A binder for this site on the polymerase nucleotidyl transferase domain-containing protein has to handle several kinds of chemistry at once. Acidic side chains and exposed backbone groups lie beside aromatic and aliphatic patches. Covering the greasy parts is generally favorable, but covering the polar ones strips away their water, and they need new partners in return.

The target sequence is: MKEIKEITKKDVQDAEIYLYGSVVEGDYSIGLSDIDVAIVSDVFEDRNRKLEFFGKITKKFFDSPFEFHILTKKEWKMSKRFIRKYRRLDLIT

The binder is a 119-residue nanobody that starts as: EVQLLESGGGEVQPGGSLRLSCAASGFTIWLKVMSWYRQAPGKQREWVSHIDTDGITEYAESVKGRFTISRDNAKNTLYLQMSSLRAEDTAVYYCARGRRYSVNEISVWGQGTLVTVKP

Predicted structure:
């Protein structure tokens, strides 16, 4: 968790980081514990920056329960309409 | 809670068409790999089609050219347009959400909707 914040803020200083998914919501399926991580900044309106950052973060955490979503603020606003619970990581610790 | 709710199944004649819908709640479908599977009586559940986060679609050879997967992100709904239906397409059709970035691992299943193609 702290590593995600550090890596993200070093590359994209204004990024907002949100956690959600079955573990955060307490809705466990048989054999599943996934953590969705939305990394939100309008820097990611540049598709090359989005793809570069996605590659960096997924490579660093390839063997983890994290699923990363690299989003603009507009994309996050639309996505969170359908998400029941989420927590903002970059305001926690 | 995360839910997938299929609808649109029914009885149809050979050569007919149906459109299946899968309403999703608790997550956003365009950020997951979404799939359709089907299970005929007495058979294993088989993959039919998927759409990835980039909108790239793939189809099982048995349905290619007859079925079209799509999504409406504003409605958070996945679709399967089925055309030129055959008796062998008779099955319960399941909407499925992929686990992480995988096209093969499923984290959530719908309850299914029955499609019957009458002889």

Nothing here is measured: the structures are computed, and every effect on binding reflects how a prediction model rates the interface. Residues are numbered sequentially along each chain, without an antibody numbering scheme.

In the starting model, the nanobody's CDR1 loop lies against a target helix carrying M78, S79 and F82 and reaches over to the neighboring strands. Its CDR3 loop meets the region around target D34 and E67, with binder R99 forming a salt bridge to D34. Each mutant is made from the running best and compared with it.

F27→M, in CDR1, ranks worse than the starting design and is set aside. The backbone of binder F27 hydrogen-bonds to the backbone of target F82, while the methionine mutant has no reliable modelled placement. Methionine offers the same backbone groups, so that bond alone does not explain the loss. The ring may help hold the loop in shape.

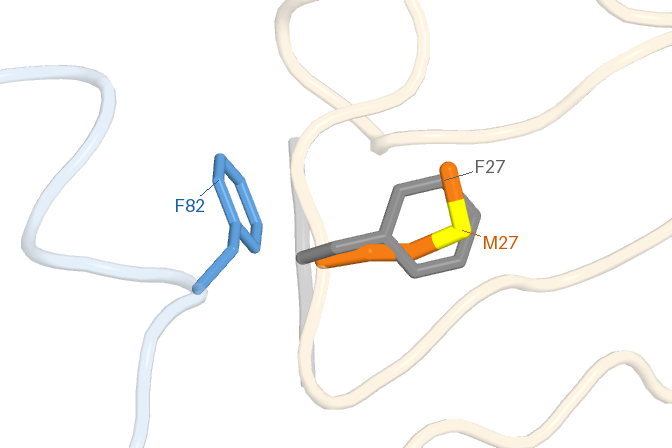
Binder F27→M beside target F82, with the old side chain in gray, the new one in orange and the target in blue. Throughout, dashed lines are the polar contacts of just the one model drawn; the text counts only contacts that most of the models share.

Next door, T28→N also underperforms in silico. Binder T28 rests against S79 in the target helix, and with asparagine the model cannot settle on a pose. Asparagine is more polar and lacks threonine's compact, branched shape, which may make it a poorer fit against the helix.

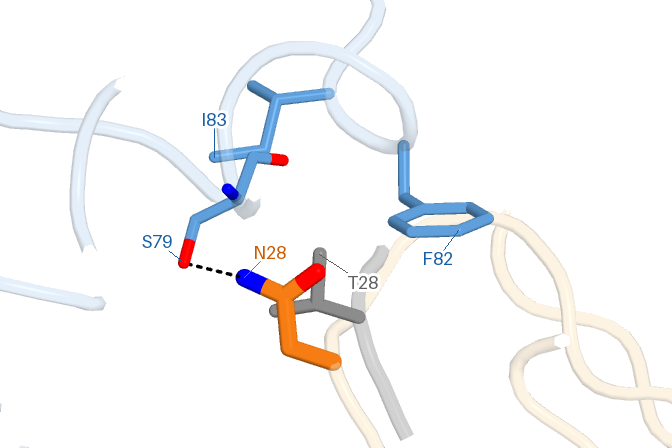
Binder T28→N with target S79, F82 and I83.

In CDR3, R100→K gives a predicted gain and becomes the running best. The arginine lies against target D34 and E67 and hydrogen-bonds to the backbone of F62, S64 and F66. Lysine keeps the packing, the bond to S64 and a bond from its own backbone to E67, but lets go of F62 and F66. The contacts offer no clear reason for the gain, though a compact amine may be easier to seat along this loop than a broad guanidinium group.

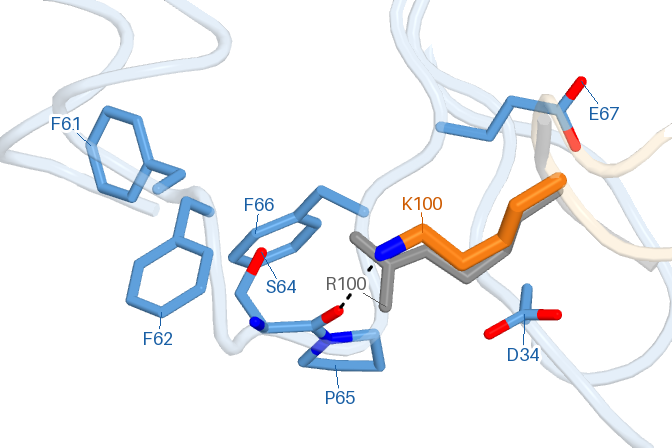
Binder R100→K among target D34, F62, S64, F66 and E67.

Y101→F, at the adjacent CDR3 position, brings a large predicted loss. Binder Y101 nestles against target F54, T58 and E67 and hydrogen-bonds to the backbone of F68. The phenylalanine mutant cannot be placed with confidence. Since only a hydroxyl has been removed, the likely lesson is that this group anchors the ring to the target strand, and that hydrophobic contact alone is not enough.

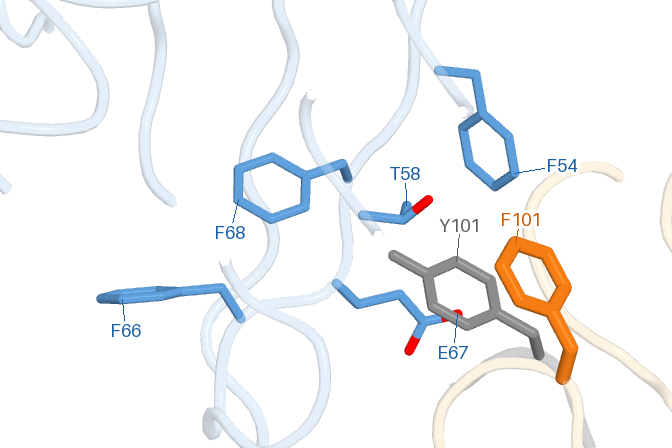
Binder Y101→F with target F54, T58, E67 and F68.

Back in CDR1, G26→D ranks better and is carried forward alongside K100. In the running best, the glycine only grazes target E25 and F82. Aspartate forms a salt bridge with target R84 and a backbone-to-backbone hydrogen bond with F82, while binder K100 picks up a bond to the backbone of target F66. The new carboxylate also sits near the negative charge of target E25, but the added interactions appear to outweigh any repulsion.

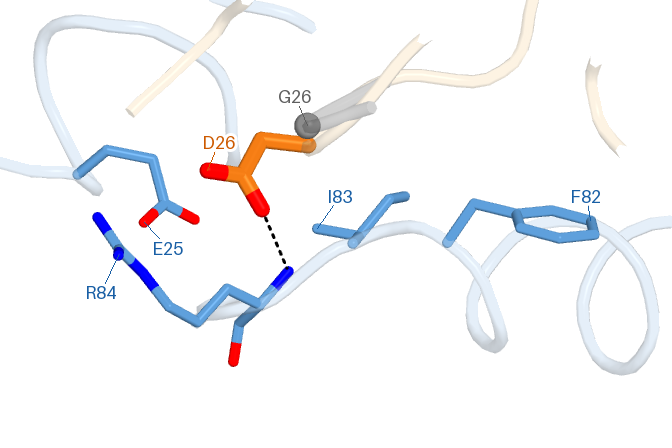
Binder G26→D near target E25, F82, I83 and R84.

F27→Y ranks far worse than this running best. Binder F27 still meets target F82 through a main-chain hydrogen bond, and the tyrosine version yields no trustworthy pose. If the ring is tucked in to support CDR1, an added hydroxyl could lack room or a partner, although the contacts do not show this.

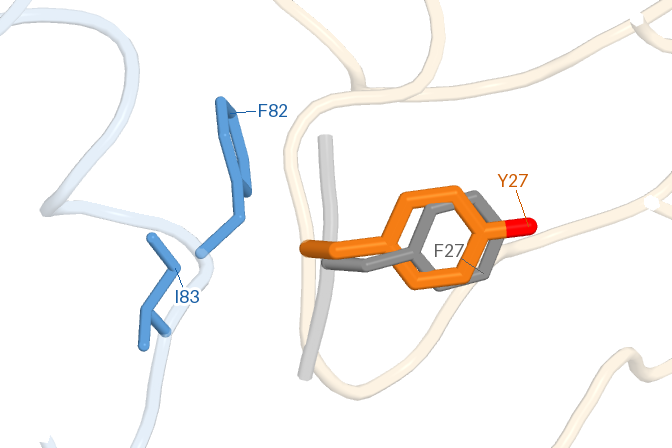
Binder F27→Y, laid onto the earlier design's pose, with target F82 and I83.

With F27→W, the predicted loss is large as well. No dependable pose remains in which to look for the backbone bond to target F82. Tryptophan is bulkier than phenylalanine, tyrosine more polar and methionine more flexible, and all underperform. That pattern suggests the position depends on phenylalanine's particular shape, beyond simply being aromatic or hydrophobic.

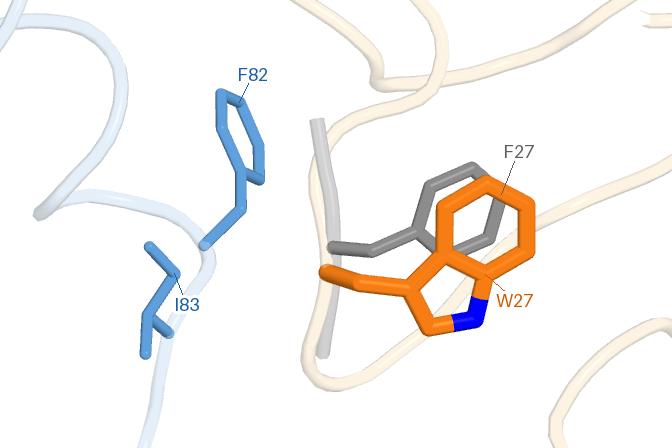
Binder F27→W next to target F82 and I83.

L31→F, further along CDR1, underperforms by a wide margin in silico. Binder L31 sits against H69 and L71 on a target strand, whereas the mutant's placement is uncertain. Both side chains are hydrophobic, so shape is the more plausible cause: a rigid, flat ring may not fit where the smaller, branched leucine does.

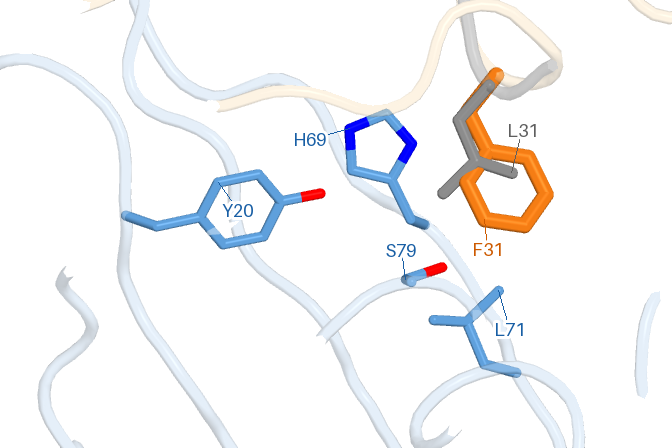
Binder L31→F with target Y20, H69, L71 and S79.

Y101→N ranks worse, leaving tyrosine in place. Asparagine only brushes target F54 and E67, giving up the packing on T58 and the hydrogen bond to the F68 backbone. Binder K100 also loses its contact with target D34. Asparagine can form hydrogen bonds but is probably too short to make this one. Read with the phenylalanine result, this suggests that the site favors both a ring and a polar tip.

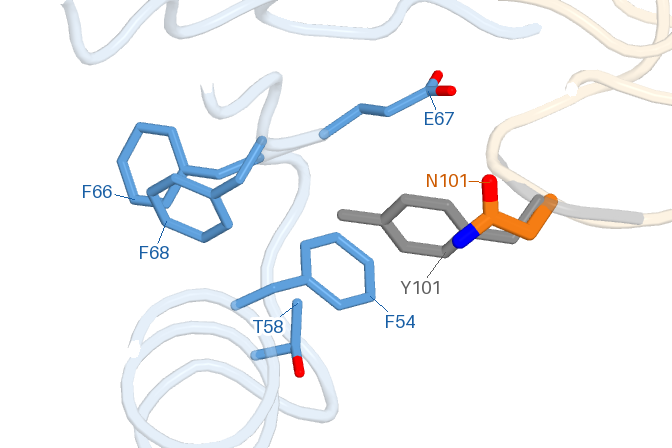
Binder Y101→N among target F54, T58, E67 and F68.

D26→Y ranks about level with the running best, so aspartate stays. Tyrosine preserves the backbone bond to target F82 and leans against R84 in place of the salt bridge. The like-charge pairing with target E25 disappears, but so does the bond from binder K100 to the target F66 backbone. These effects may roughly cancel, and a negative charge does not seem essential here.

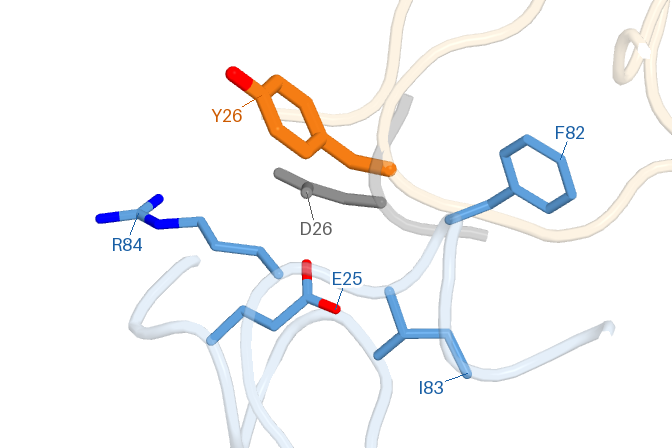
Binder D26→Y near target E25, F82, I83 and R84.

K32→H, in CDR1, produces a large predicted loss. Binder K32 forms salt bridges with target D36 and E67 and lies along the latter, while the histidine mutant has no convincing pose. Histidine is shorter and mostly uncharged at neutral pH, so it probably leaves these carboxylates without a good partner.

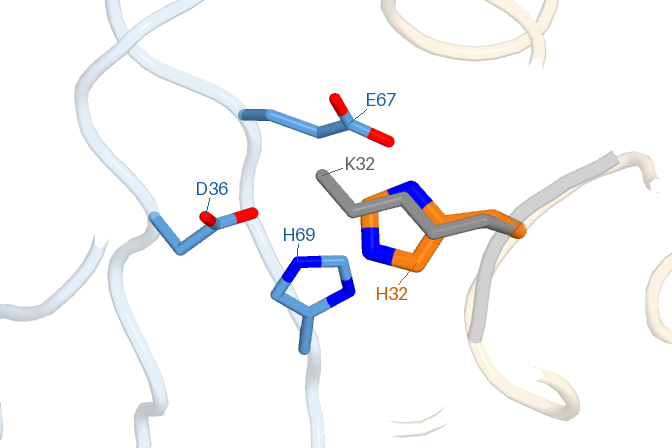
Binder K32→H facing target D36, E67 and H69.

K32→R likewise ranks far worse. Arginine keeps the positive charge, yet the model finds no reliable arrangement to replace lysine's salt bridges with target D36 and E67. Charge alone therefore seems insufficient. Lysine's small terminal amine may fit between these acids in a way that a wide, planar guanidinium cannot.

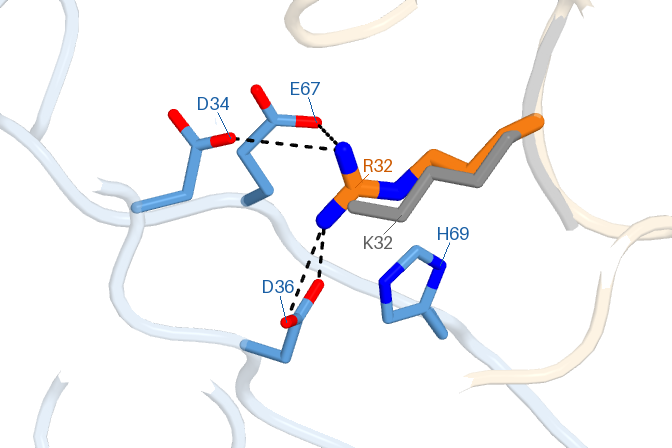
Binder K32→R with target D34, D36, E67 and H69.

T28→P outperforms the running best in silico and joins D26 and K100. At this stage the threonine both touches target S79 and hydrogen-bonds to it. Proline gives up that bond but spreads its packing across target S79, F82 and I83, and binder W30 now hydrogen-bonds to S79 instead. A compact nonpolar ring plausibly suits this patch better than threonine or the more polar asparagine, and it may also stiffen CDR1 in a useful shape.

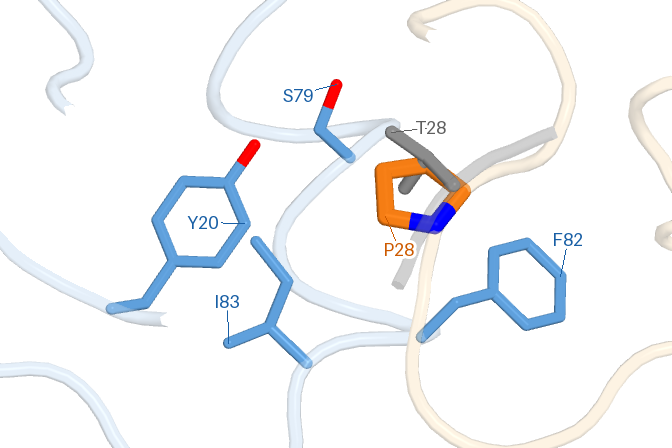
Binder T28→P with target Y20, S79, F82 and I83.

W30→F leaves the ranking essentially unchanged, and tryptophan is retained. Binder W30, in CDR1, covers target M78, S79 and F82 and hydrogen-bonds to S79. Phenylalanine keeps only the packing against M78 and S79. An aromatic ring on this part of the helix appears to do most of the job, even without the indole's extra reach and hydrogen bond.

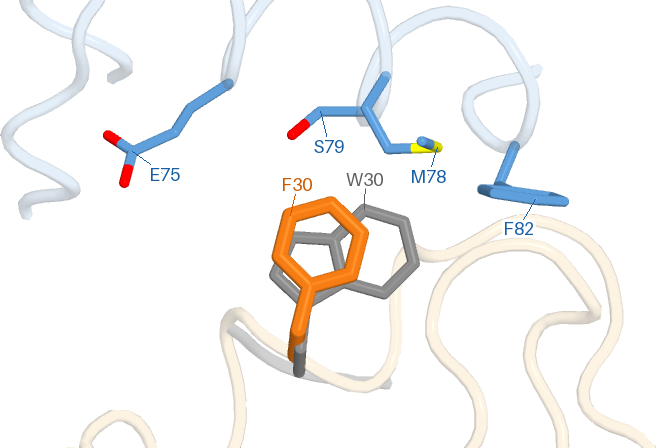
Binder W30→F beside target E75, M78, S79 and F82.

K100→R, which restores the original CDR3 residue, comes out as a predicted loss. Lysine lies against target D34 and E67 and bonds to the backbone of S64 and F66. Arginine makes a salt bridge with D34, touches P65 and E67, and bonds to E67 through its own backbone; it keeps the S64 bond but loses the one to F66. The contacts again give no simple explanation, but lysine is preferred both before and after the CDR1 changes. A new salt bridge does not guarantee a better design.

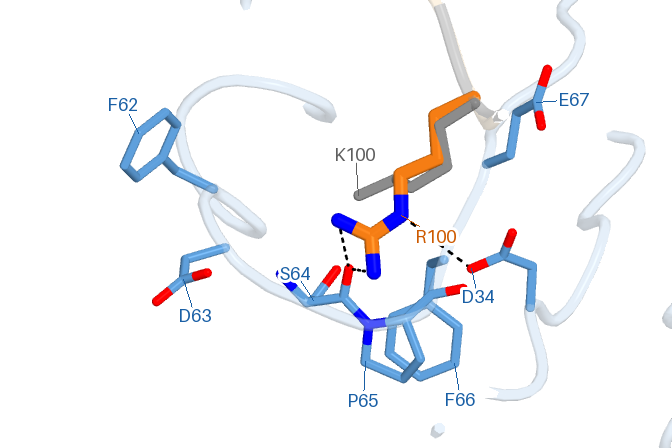
Binder K100→R among target D34, S64, P65, F66 and E67.

K32→F ranks far worse, and lysine stays. The salt bridges to target D36 and E67 are no longer chemically possible, and the mutant cannot be confidently positioned. A nonpolar ring would likely shield these acids from water while offering nothing in return. Together with histidine and arginine, it points to a need for both lysine's charge and its shape.

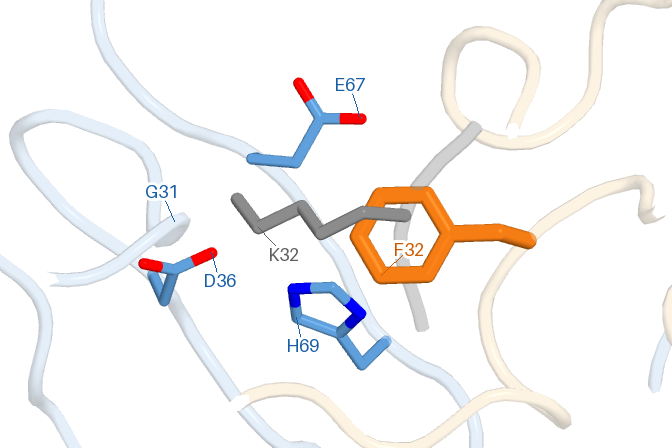
Binder K32→F with target G31, D36, E67 and H69.

The best design overall carries G26→D/T28→P/R100→K, and its sequence is: EVQLLESGGGEVQPGGSLRLSCAASDFPIWLKVMSWYRQAPGKQREWVSHIDTDGITEYAESVKGRFTISRDNAKNTLYLQMSSLRAEDTAVYYCARGRKYSVNEISVWGQGTLVTVKP

It ranks far better than the start, and its predicted interface is moderately confident. In this final model, binder D26 simply rests against target R84, so the salt bridge and backbone bond seen earlier at that position deserve some caution.

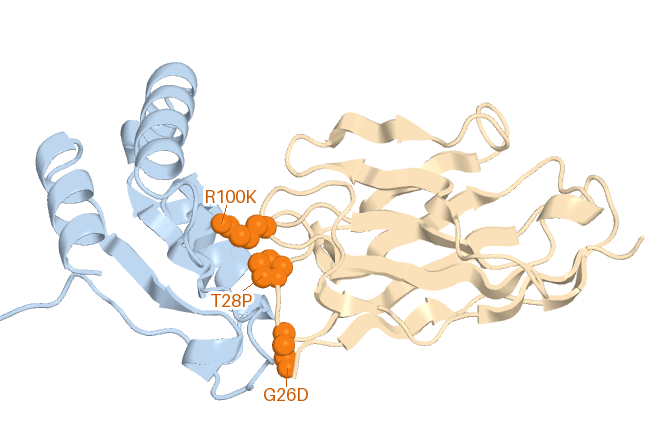
The whole final complex, with the target in pale blue, the binder in pale orange and the side chains that differ from the start as orange spheres.

Against the target helix, the predictions favor a closely fitted CDR1. That means phenylalanine at binder position 27, its backbone paired with target F82, and proline at 28 against target S79, F82 and I83, with leucine at 31 reaching target H69 and L71. There is more freedom at binder position 30, where tryptophan and phenylalanine rank alike, and at 26, where aspartate outranks glycine and tyrosine does about as well as aspartate.

On the acidic side, the predictions favor lysine at binder position 32 for target D36 and E67, and lysine over arginine at 100 for the target backbone around S64 and F66. Binder Y101 supplies a ring for target F54 and T58 and a hydroxyl for the F68 backbone. Binder R99 and the framework residue N76 also touch the target, at D34 and F82 respectively, but their importance is untested. The changes to avoid are replacing binder F27 or K32, putting asparagine at 28 or a bulky ring at 31, and taking either the hydroxyl or the ring from Y101. At this site, even substitutions that look conservative can bring large predicted losses.